# Worked Problems on a Nanobody Facing a Bradyrhizobium DUF2442 Protein

## The starting design and how it sits

The target is a DUF2442 domain-containing protein from Bradyrhizobium; the stretch used here may be one domain of it. The binder is a nanobody of 116 residues. Both chains are numbered sequentially, so binder positions do not follow an antibody numbering scheme.

Target sequence: MEVHRANKGEAGFPLIASVEPVMFGVLRIVFDDGYEGVLDLRSVMGKGIWQNIRTREDFFEVELEQFGSHLSWPRGNGVTELPADGVRVACERQEMLLRSMRW

Starting binder sequence: QVQLQESGGGLVQAGGSLRLSCVASGRTLSDAENVWFRQAPGKERKFVAAIVFGVPIYAESVKGRFTISRDNAKNTVHLQMNSLKPEDTAVYYCHSVSYSDGDDYWGKGTQVTVSS

The predicted pose of the binder on its target:
């Protein structure tokens, strides 16, 4: 087995340090750069890629994968996954939308 | 009213390529989850590829062969299908779910047939 120890550049995107489902369709997420976000997926539950995520129990089984590079759902049959960069963009977009609703 | 219209299907030999398009009217696709499903005769509809919060996701059976993309200026989602196989034969459906209100819409489908 070949062992490769070359140090790669640190030019990555933040990985997910923790995920906490707080209700059906809503996650609290902490990234390894210190950003904390909330991701609201309630509008899409049971549809699209979320067709097999139909209950609170299904949703609450969310898992961190590959050292925080993806979120996955066991009930998602291999298709319900969110990569960390997509989660970050979504959290920031939803936060910006909420702020724009204020003067 | 929201409408989704697929195009680009047809008959192609194995190893060939097709590019499907799904044009939306009445709804902005960048504000929605955009999904391609396919359904072979007598089988259940299966996930193929999606754009979720701007990030592509693929079924294992199509990874490396299919590419999903979105042209926001034309409000169109594309599915580039390369290295086609007979098992890719199906009606392909475009599906859109609005992040803001959860309303979802289906296109009528476009037939893809891959011959040996």
């Amino acid at each position: 087995m070949e062992v490769h120890r070359a140090n790669k550049g640190e030019a990555g995107f933040p990985l997910i340090a923790s995920v906490e489902p707080v209700m059906f369709g809503v996650l609290r997420i902490v990234f390894d750069d210190g950003y904390e976000g909330v991701l609201d997926l309630r509008s899409v539950m049971g549809k699209g890629i979320w067709q097999n995520i139909r209950t609170r129990e299904d949703f609450f089984e969310v898992e961190l994968e590959q050292f925080g590079s993806h979120l996955s759902w066991p009930r998602g049959n291999g298709v319900t996954e969110l990569p960390a960069d997509g989660v970050r963009v979504a959290c920031e977009r939803q936060e910006m939308l909420l702020r724009s609703m204020r003067w | 009213q929201v409408q989704l219209q697929e195009s680009g299907g047809g008959l192609v030999q194995a190893g060939g390529s097709l590019r499907l398009s799904c044009v939306a009217s009445g709804r902005t696709l960048s504000d929605a989850e955009n999904v391609w499903f396919r359904q072979a005769p007598g089988k259940e509809r299966k996930f193929v590829a999606a754009i979720v919060f701007g990030v592509p996701i693929y079924a294992e059976s199509v990874k490396g062969r299919f590419t999903i993309s979105r042209d926001n200026a034309k409000n169109t989602v594309h599915l580039q299908m390369n290295s086609l196989k007979p098992e890719d034969t199906a009606v392909y459906y475009c599906h859109s779910v609005s992040y803001s209100d959860g309303d979802d819409y289906w296109g009528k489908g476009t037939q893809v047939t891959v011959s040996s």

All structures and binding changes below are computed predictions, not laboratory observations.

In the starting model, all three binder loops and part of the framework touch the target. In CDR1, E33 hydrogen-bonds to the target's W50 and to the backbone of I49, while V35 rests on I49. Framework residues F37 and F47 cover G48, Q51, I49 and V79. In CDR2, V52 meets L82, F53 lies against L39, L41 and A90, and V55 touches P83 and G86. In CDR3, V97 contacts V44 and K47, Y99 contacts V44, and D104 lies along K47. The backbones of Y99 and G102 hydrogen-bond to S43 and K47.

Each candidate below is built on the parent, meaning the best design so far.

## F to Y at position 53, with G to E at position 102

Problem: In the parent, F53 of CDR2 sits on the target's L39, L41 and A90, and the backbone of G102 in CDR3 bonds to K47. Were the binder to carry both substitutions, how would it be predicted to fare relative to the parent?

Solution: Likely much worse, so the parent stays. The model finds no reliable placement for this candidate, and its new contacts cannot be read. One possible reason is that tyrosine brings a polar hydroxyl to a largely greasy patch, but the pair leaves the blame unassigned.

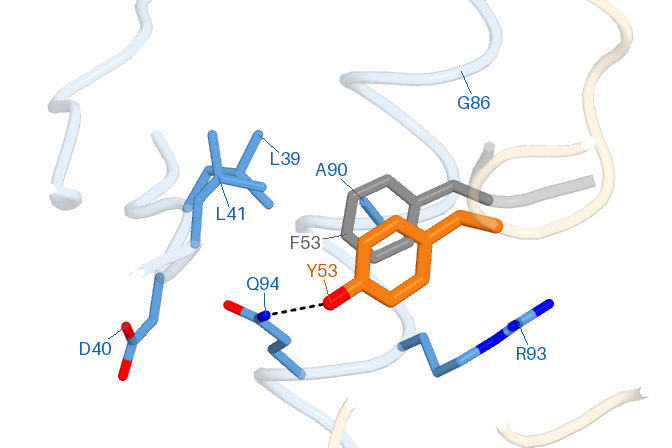
Close-up of F to Y at position 53, old side chain gray and new one orange, with the target's L39, D40, L41, G86, A90, R93 and Q94 in blue. The close-ups each come from a single predicted structure, whose polar contacts are dashed; the description keeps to bonds found in a majority of the models.

## E to D at position 33, with F to I at position 53

Problem: E33 of CDR1 bonds to W50 and to the backbone of I49, and F53 covers L39, L41 and A90. Should this pair of substitutions be avoided?

Solution: Yes, predicted binding drops by a large margin, and the parent is kept. Again the modelled complex is too uncertain to yield contacts. Aspartate keeps the charge on a shorter side chain, and isoleucine stays greasy but loses the aromatic ring; either change could plausibly matter.

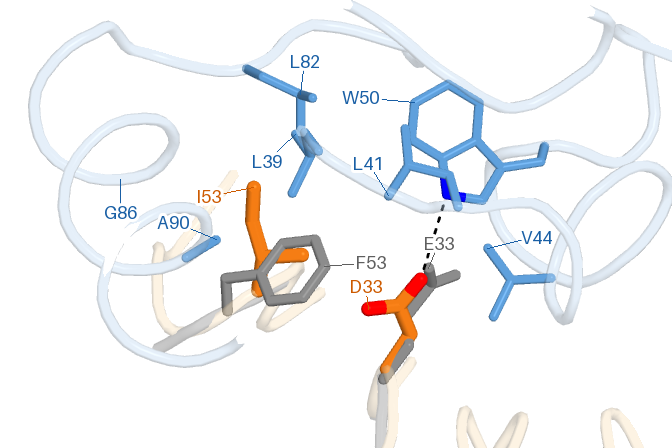
Close-up of E to D at position 33 and F to I at position 53, with the target's L39, L41, V44, W50, L82, G86 and A90.

## E to D at position 33, with S to T at position 100

Problem: Here the E33 substitution returns with a different partner. S100, in CDR3, only grazes the target's S43. How does the pair change predicted affinity for the target?

Solution: It probably lowers it greatly, and the parent is unchanged. No trustworthy arrangement emerges. The shorter acid at 33 may fall short of the bonds that glutamate makes, though threonine's extra bulk at 100 is not ruled out.

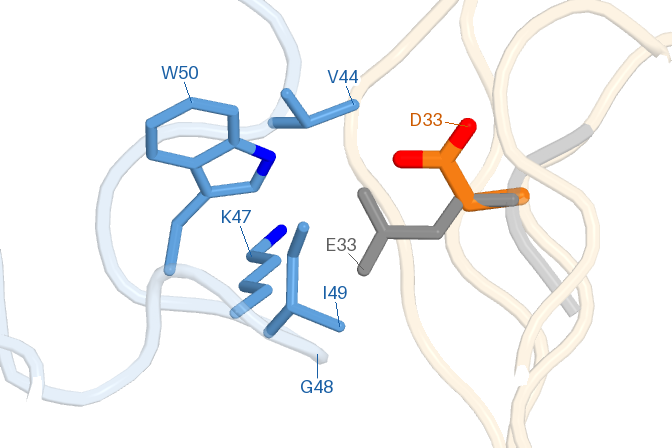
Close-up of E to D at position 33, with the target's V44, K47, G48, I49 and W50.

## F to W at position 53, with D to I at position 104

Problem: F53 lies on L39, L41 and A90, while D104 of CDR3 rests along K47. Would the two substitutions likely compromise the binder's predicted hold on the target?

Solution: Yes, likely compromising it severely; the parent remains. The model cannot settle how this candidate docks. Tryptophan is larger than phenylalanine and may not fit, while isoleucine removes a negative charge beside a lysine. The two effects cannot be separated.

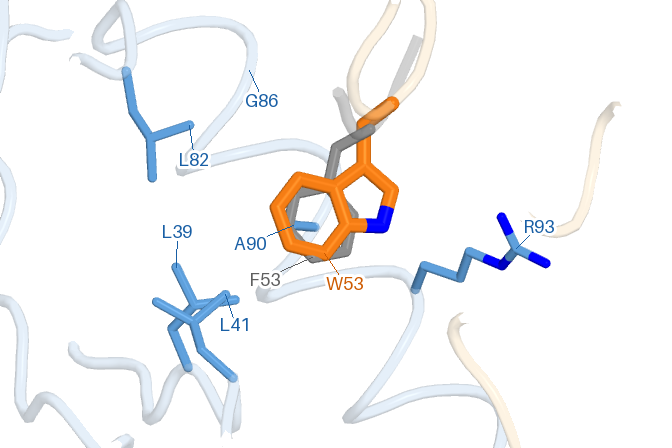
Close-up of F to W at position 53, with the target's L39, L41, L82, G86, A90 and R93.

## V to D at position 97, with S to Y at position 98

Problem: In CDR3, V97 packs against V44 and K47, and its neighbor S98 makes only slight contact with S43 and V44. Explain whether this candidate is predicted to gain or lose affinity compared with the parent.

Solution: It is predicted to lose a great deal of affinity, so the parent stands. Its contacts are unresolved. A charged group in place of valine suits V44 poorly, and tyrosine puts much more bulk at 98; either could contribute.

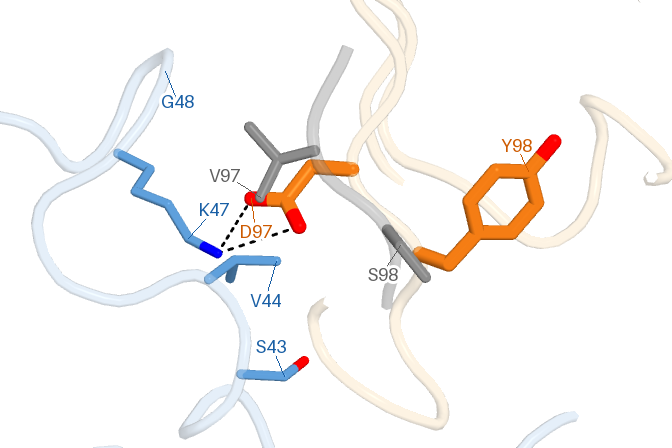
Close-up of V to D at position 97 and S to Y at position 98, with the target's S43, V44, K47 and G48.

## G to D at position 102

Problem: This substitution comes alone. G102 has no side chain, and its backbone bonds to K47. I would be grateful to learn whether the candidate is expected to keep, gain or lose binding to the target.

Solution: It is likely to lose binding, by a plain margin, and the parent is retained. The backbone bond to K47 survives, F53 adds contact with G86, and the backbone of S98 bonds to S43. However, E33 loses its bond to the backbone of I49. Adding a side chain where glycine had none may disturb the loop.

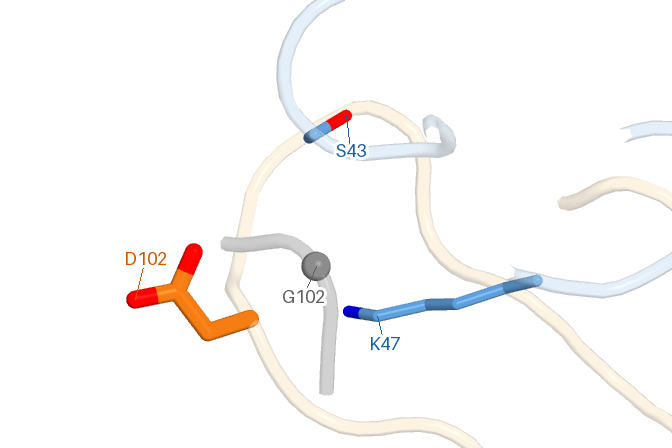
Close-up of G to D at position 102, with the target's S43 and K47.

## V to S at position 55

Problem: V55 of CDR2 touches P83 and G86. Were the binder to carry serine here, how would it be predicted to fare relative to the parent?

Solution: Likely better, and this candidate becomes the parent. S55 still meets P83 and now hydrogen-bonds to D85 and to the backbone of G86. E33 also packs on I49 and F53 on G86, while F37 loses Q51. A small polar side chain probably suits this spot because it can form bonds that valine cannot.

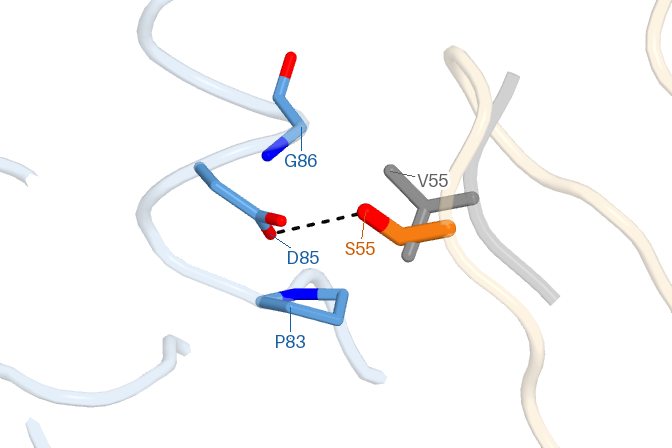
Close-up of V to S at position 55, with the target's P83, D85 and G86.

## S to D at position 100, with D to E at position 104

Problem: Both positions lie in CDR3. S100 grazes S43, and D104 rests on K47. Should this pair of substitutions be avoided?

Solution: No, predicted binding improves, and the pair is carried forward. D100 forms a salt bridge with the target's R93, and E104 keeps its contact with K47. The new pairing of opposite charges is the likeliest reason, although the two substitutions are not tested apart.

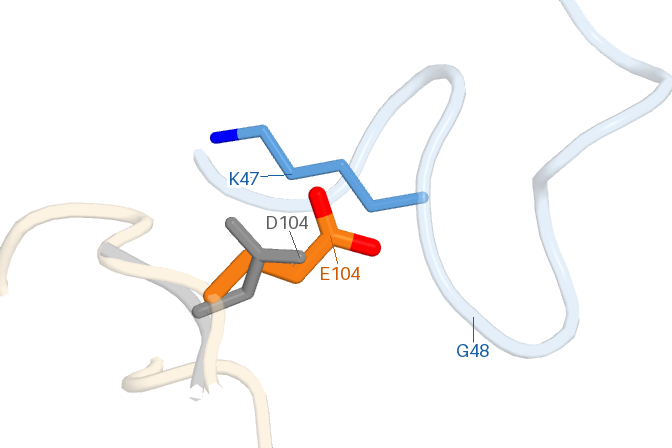
Close-up of D to E at position 104, with the target's K47 and G48.

## Y to L at position 99, with G to P at position 102

Problem: Y99 packs on V44 and its backbone bonds to S43; the backbone of G102 bonds to K47. How does the pair change predicted affinity?

Solution: It probably lowers it plainly, leaving the parent in place. Both backbone bonds persist, L99 reaches L41 as well as V44, and P102 touches S43. F53 gains P83 and V87, and I57 gains V79. Against this, E33 loses its bond to the backbone of I49, F47 loses I49 and V52 loses L82. Proline's rigidity may shift the loop, but leucine may share the cost.

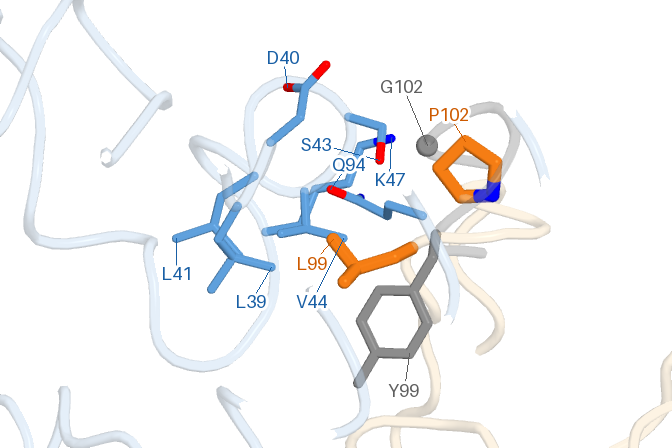
Close-up of Y to L at position 99 and G to P at position 102, with the target's L39, D40, L41, S43, V44, K47 and Q94.

## F to R at position 53

Problem: In the current parent, F53 covers L39, L41, G86 and A90. Would arginine here likely compromise the binder's predicted hold?

Solution: Yes, likely by a large margin; the parent holds its place. R53 keeps G86 and A90 but loses both leucines. E33 gains V44 yet gives up its contacts with I49, as does I57. A charged side chain is probably a poor match for a greasy patch.

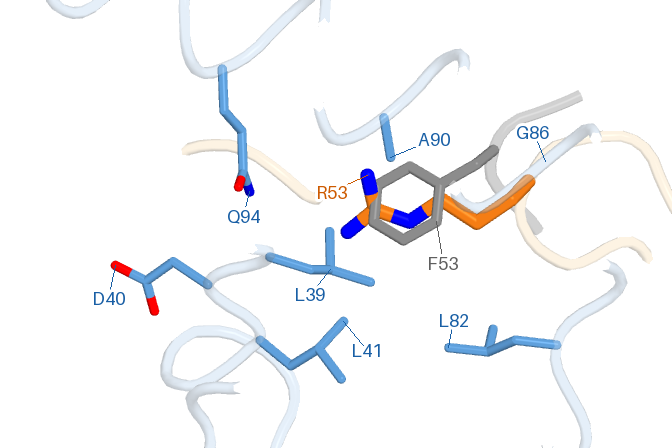
Close-up of F to R at position 53, with the target's L39, D40, L41, L82, G86, A90 and Q94.

## A to L at position 50

Problem: A50, at the start of CDR2, makes only faint contact with I49. Explain whether the leucine candidate is predicted to gain or lose affinity compared with the parent.

Solution: It is predicted to lose affinity heavily, so the parent does not change. The model gives no dependable docking. Leucine is much bulkier than alanine, and there may be no room for it.

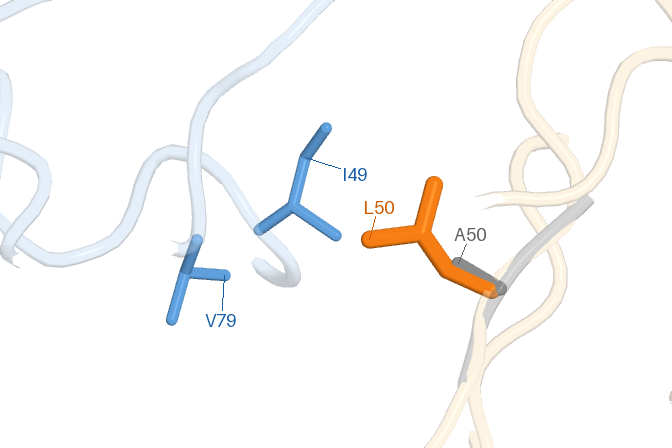
Close-up of A to L at position 50, the variant laid onto the earlier design's pose, with the target's I49 and V79.

## P to L at position 56, with S to G at position 98

Problem: P56 of CDR2 lightly touches P83, and S98 of CDR3 lightly touches S43 and V44. I would be grateful to learn whether this candidate is expected to keep, gain or lose binding.

Solution: It is likely to gain binding, and it becomes the parent. Both new residues touch the target as lightly as the old ones did. Y99 now packs on R93, but E33 loses its contacts with I49, and F53 loses L39. These contacts do not explain the gain, and the pair does not show which substitution matters.

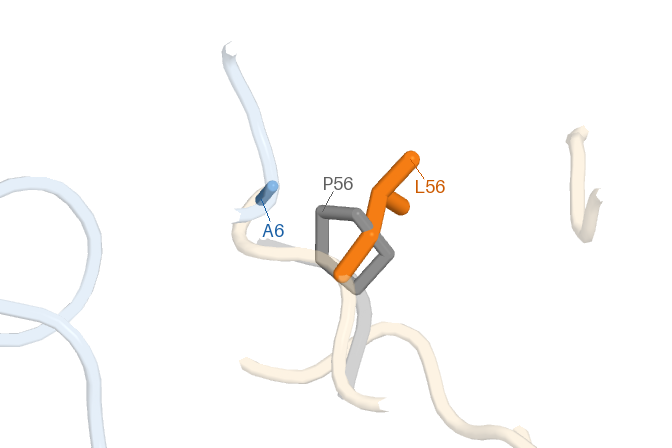
Close-up of P to L at position 56, with the target's A6.

## D to E at position 31, with G to H at position 102

Problem: D31 of CDR1 forms a salt bridge with R93, and the backbone of G102 bonds to K47. Were the binder to carry both substitutions, how would it be predicted to fare relative to the parent?

Solution: Likely far worse, and the parent is kept. The contacts do not show why: E31 keeps the salt bridge, H102 keeps the backbone bond and adds S43, and the backbone of G98 also bonds to S43. An added side chain at 102 is one suspect, but the longer acid at 31 is another.

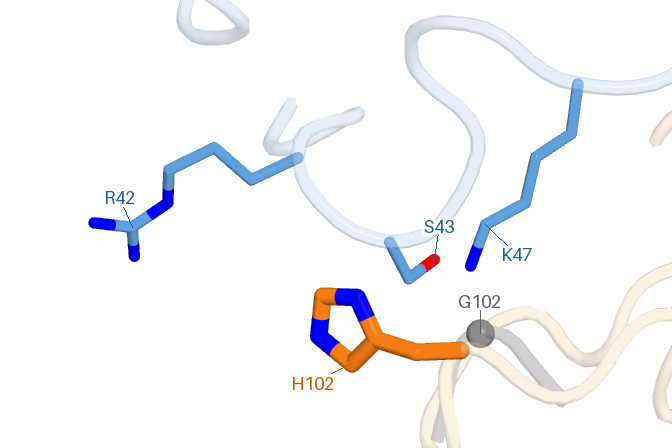
Close-up of G to H at position 102, with the target's R42, S43 and K47.

## F to S at position 53

Problem: In this parent, F53 packs on G86 and A90. Should serine be avoided here?

Solution: Yes, predicted binding drops sharply, and the parent stays. S53 touches only G86, and V52 loses L82. Serine is probably too small and too polar to replace the ring's greasy surface.

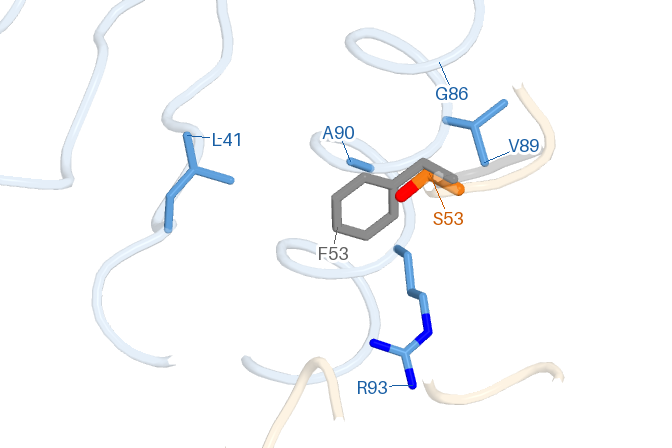
Close-up of F to S at position 53, with the target's L41, G86, V89, A90 and R93.

## E to F at position 33, with Y to F at position 99

Problem: E33 now packs on V44 and bonds to W50. Y99 packs on R93, and its backbone bonds to S43. How does the pair change predicted affinity?

Solution: It probably lowers it greatly, with the parent unchanged. F33 packs on V44 and W50 but no longer hydrogen-bonds to W50. F99 keeps both of Y99's contacts, while F37 loses G48. The lost polar bond at 33 is a reasonable suspect, though losing tyrosine's hydroxyl at 99 may also count.

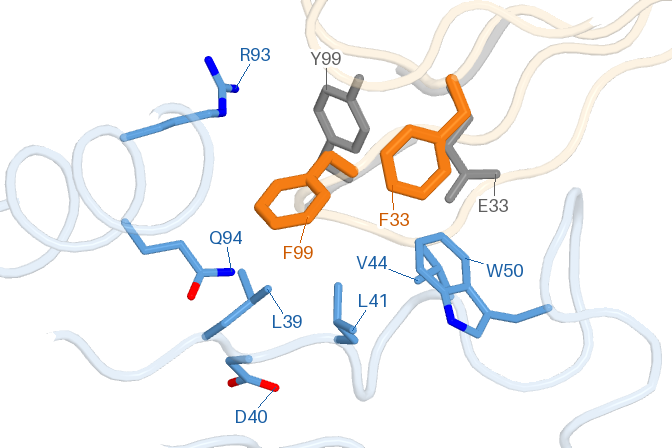
Close-up of E to F at position 33 and Y to F at position 99, with the target's L39, D40, L41, V44, W50, R93 and Q94.

## S to V at position 55, with G to T at position 98

Problem: S55 touches P83 and bonds to D85 and to the backbone of G86. G98 lightly touches S43 and V44. Would this pair likely compromise the binder's predicted hold?

Solution: Yes, likely to a large degree; the parent remains. V55 keeps only P83. E33 regains its bond to the backbone of I49, but V52 loses L82 and Y99 loses R93. Valine cannot make serine's hydrogen bonds, which fits the earlier result at 55, although threonine at 98 may add to the loss.

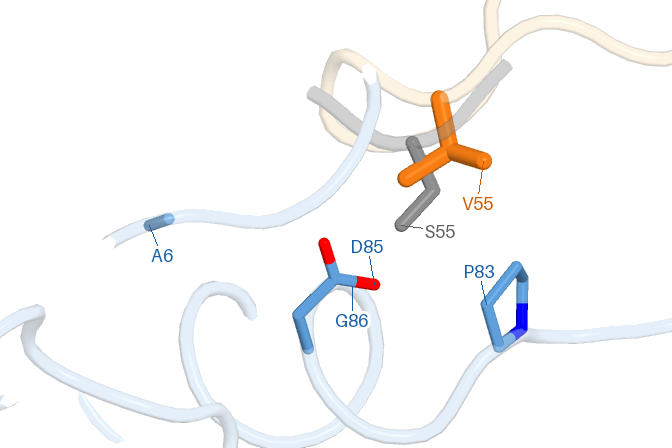
Close-up of S to V at position 55, with the target's A6, P83, D85 and G86.

## D to Y at position 31

Problem: D31 forms a salt bridge with the target's R93. Explain whether the tyrosine candidate is predicted to gain or lose affinity compared with the parent.

Solution: It is predicted to lose affinity by a plain margin, so the parent stands. Y31 has no lasting contact with the target, and Y99 also loses R93. E33 recovers its contacts with I49, apparently without making up the difference. The missing negative charge opposite R93 is the likely reason.

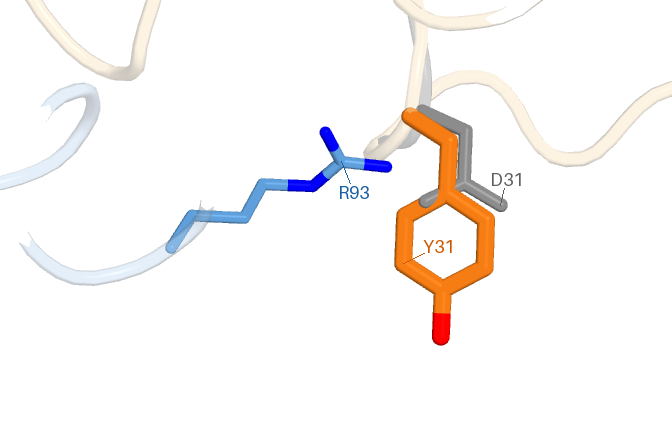
Close-up of D to Y at position 31, with the target's R93.

## F to M at position 53

Problem: F53 packs on G86 and A90. I would be grateful to learn whether methionine here is expected to keep, gain or lose binding.

Solution: It is likely to lose binding by a wide margin, and the parent is retained. M53 keeps both contacts and even adds L39, but V52 loses L82 and Y99 loses R93. Greasiness alone does not seem to be enough; methionine lacks phenylalanine's flat ring.

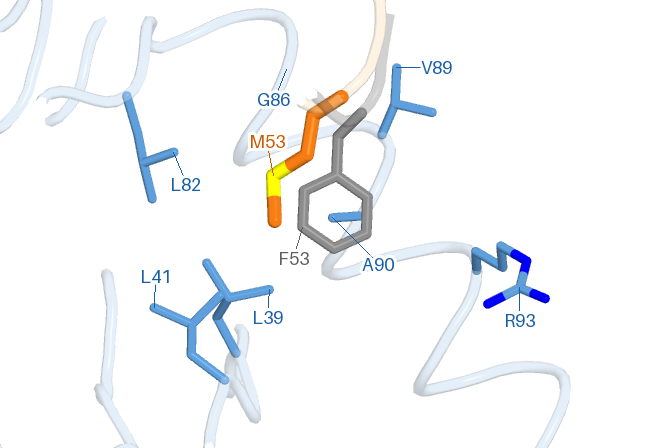
Close-up of F to M at position 53, with the target's L39, L41, L82, G86, V89, A90 and R93.

## D to T at position 31, with Y to W at position 58

Problem: D31 holds its salt bridge with R93, while Y58 of CDR2 has no steady contact with the target. Were the binder to carry both substitutions, how would it be predicted to fare relative to the parent?

Solution: Likely worse, by a plain margin, and the parent is kept. T31 only skims R93, W58 gains no steady contact, and Y99 loses R93. E33 regains its bond to the backbone of I49. Losing the charge at 31 is the likelier cause, though tryptophan at 58 is not cleared.

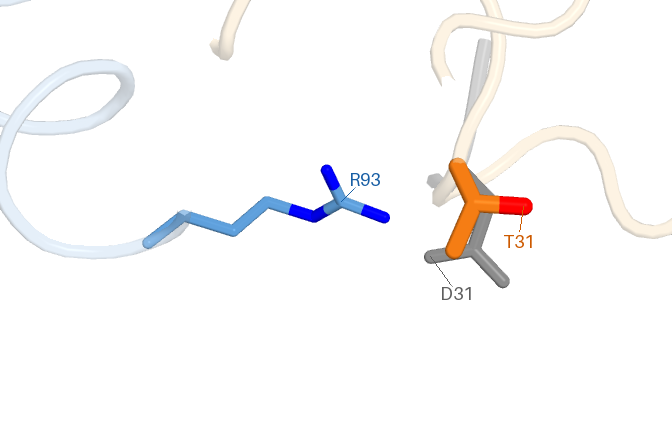
Close-up of D to T at position 31, with the target's R93.

## The final design

The best design is the parent that carries S55, D100, E104, L56 and G98. It is predicted to bind far better than the starting design, and its interface is modelled with confidence.

Final binder sequence: QVQLQESGGGLVQAGGSLRLSCVASGRTLSDAENVWFRQAPGKERKFVAAIVFGSLIYAESVKGRFTISRDNAKNTVHLQMNSLKPEDTAVYYCHSVGYDDGDEYWGKGTQVTVSS

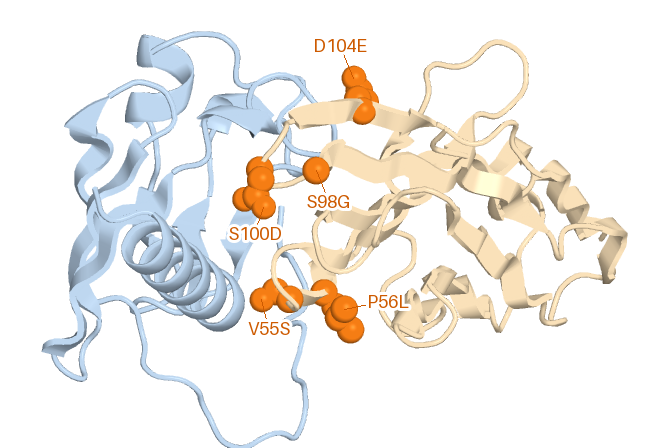
The whole final complex, target pale blue and binder pale orange, with the side chains that differ from the start shown as orange spheres.

## What this target wants from a binder

The predictions favor a greasy center flanked by well-placed polar and charged groups. Position 53 is the most exacting: it wants phenylalanine, facing G86 and A90. Arginine, serine and methionine each fail badly there alone, and tyrosine, tryptophan and isoleucine fail in pairs. Position 55 favors a small polar side chain such as serine, which can bond to D85 and the backbone of G86.

The target's R93 calls for negative charge. Aspartate at 31 is worth keeping, since tyrosine alone weakens predicted binding and threonine does so in a pair. Glutamate there keeps the salt bridge but appears only in a failed pair. Aspartate at 100 also reaches R93, and glutamate at 104 lies along K47, but their benefit is known only jointly.

Glutamate at 33 seems best left alone, as every pair that changes it fares far worse. Tyrosine at 99 and valine at 97 also look worth keeping, on paired evidence only.

Bulk is the main thing to avoid in tight places. Alanine at 50 should not become leucine. Glycine at 102 should stay: aspartate alone weakens predicted binding, and glutamate, proline and histidine all appear in losing pairs. At 98, glycine belongs to a winning pair, while tyrosine and threonine belong to losing ones, which hints that small is better. Leucine at 56 shares that same winning pair, so its own worth remains open.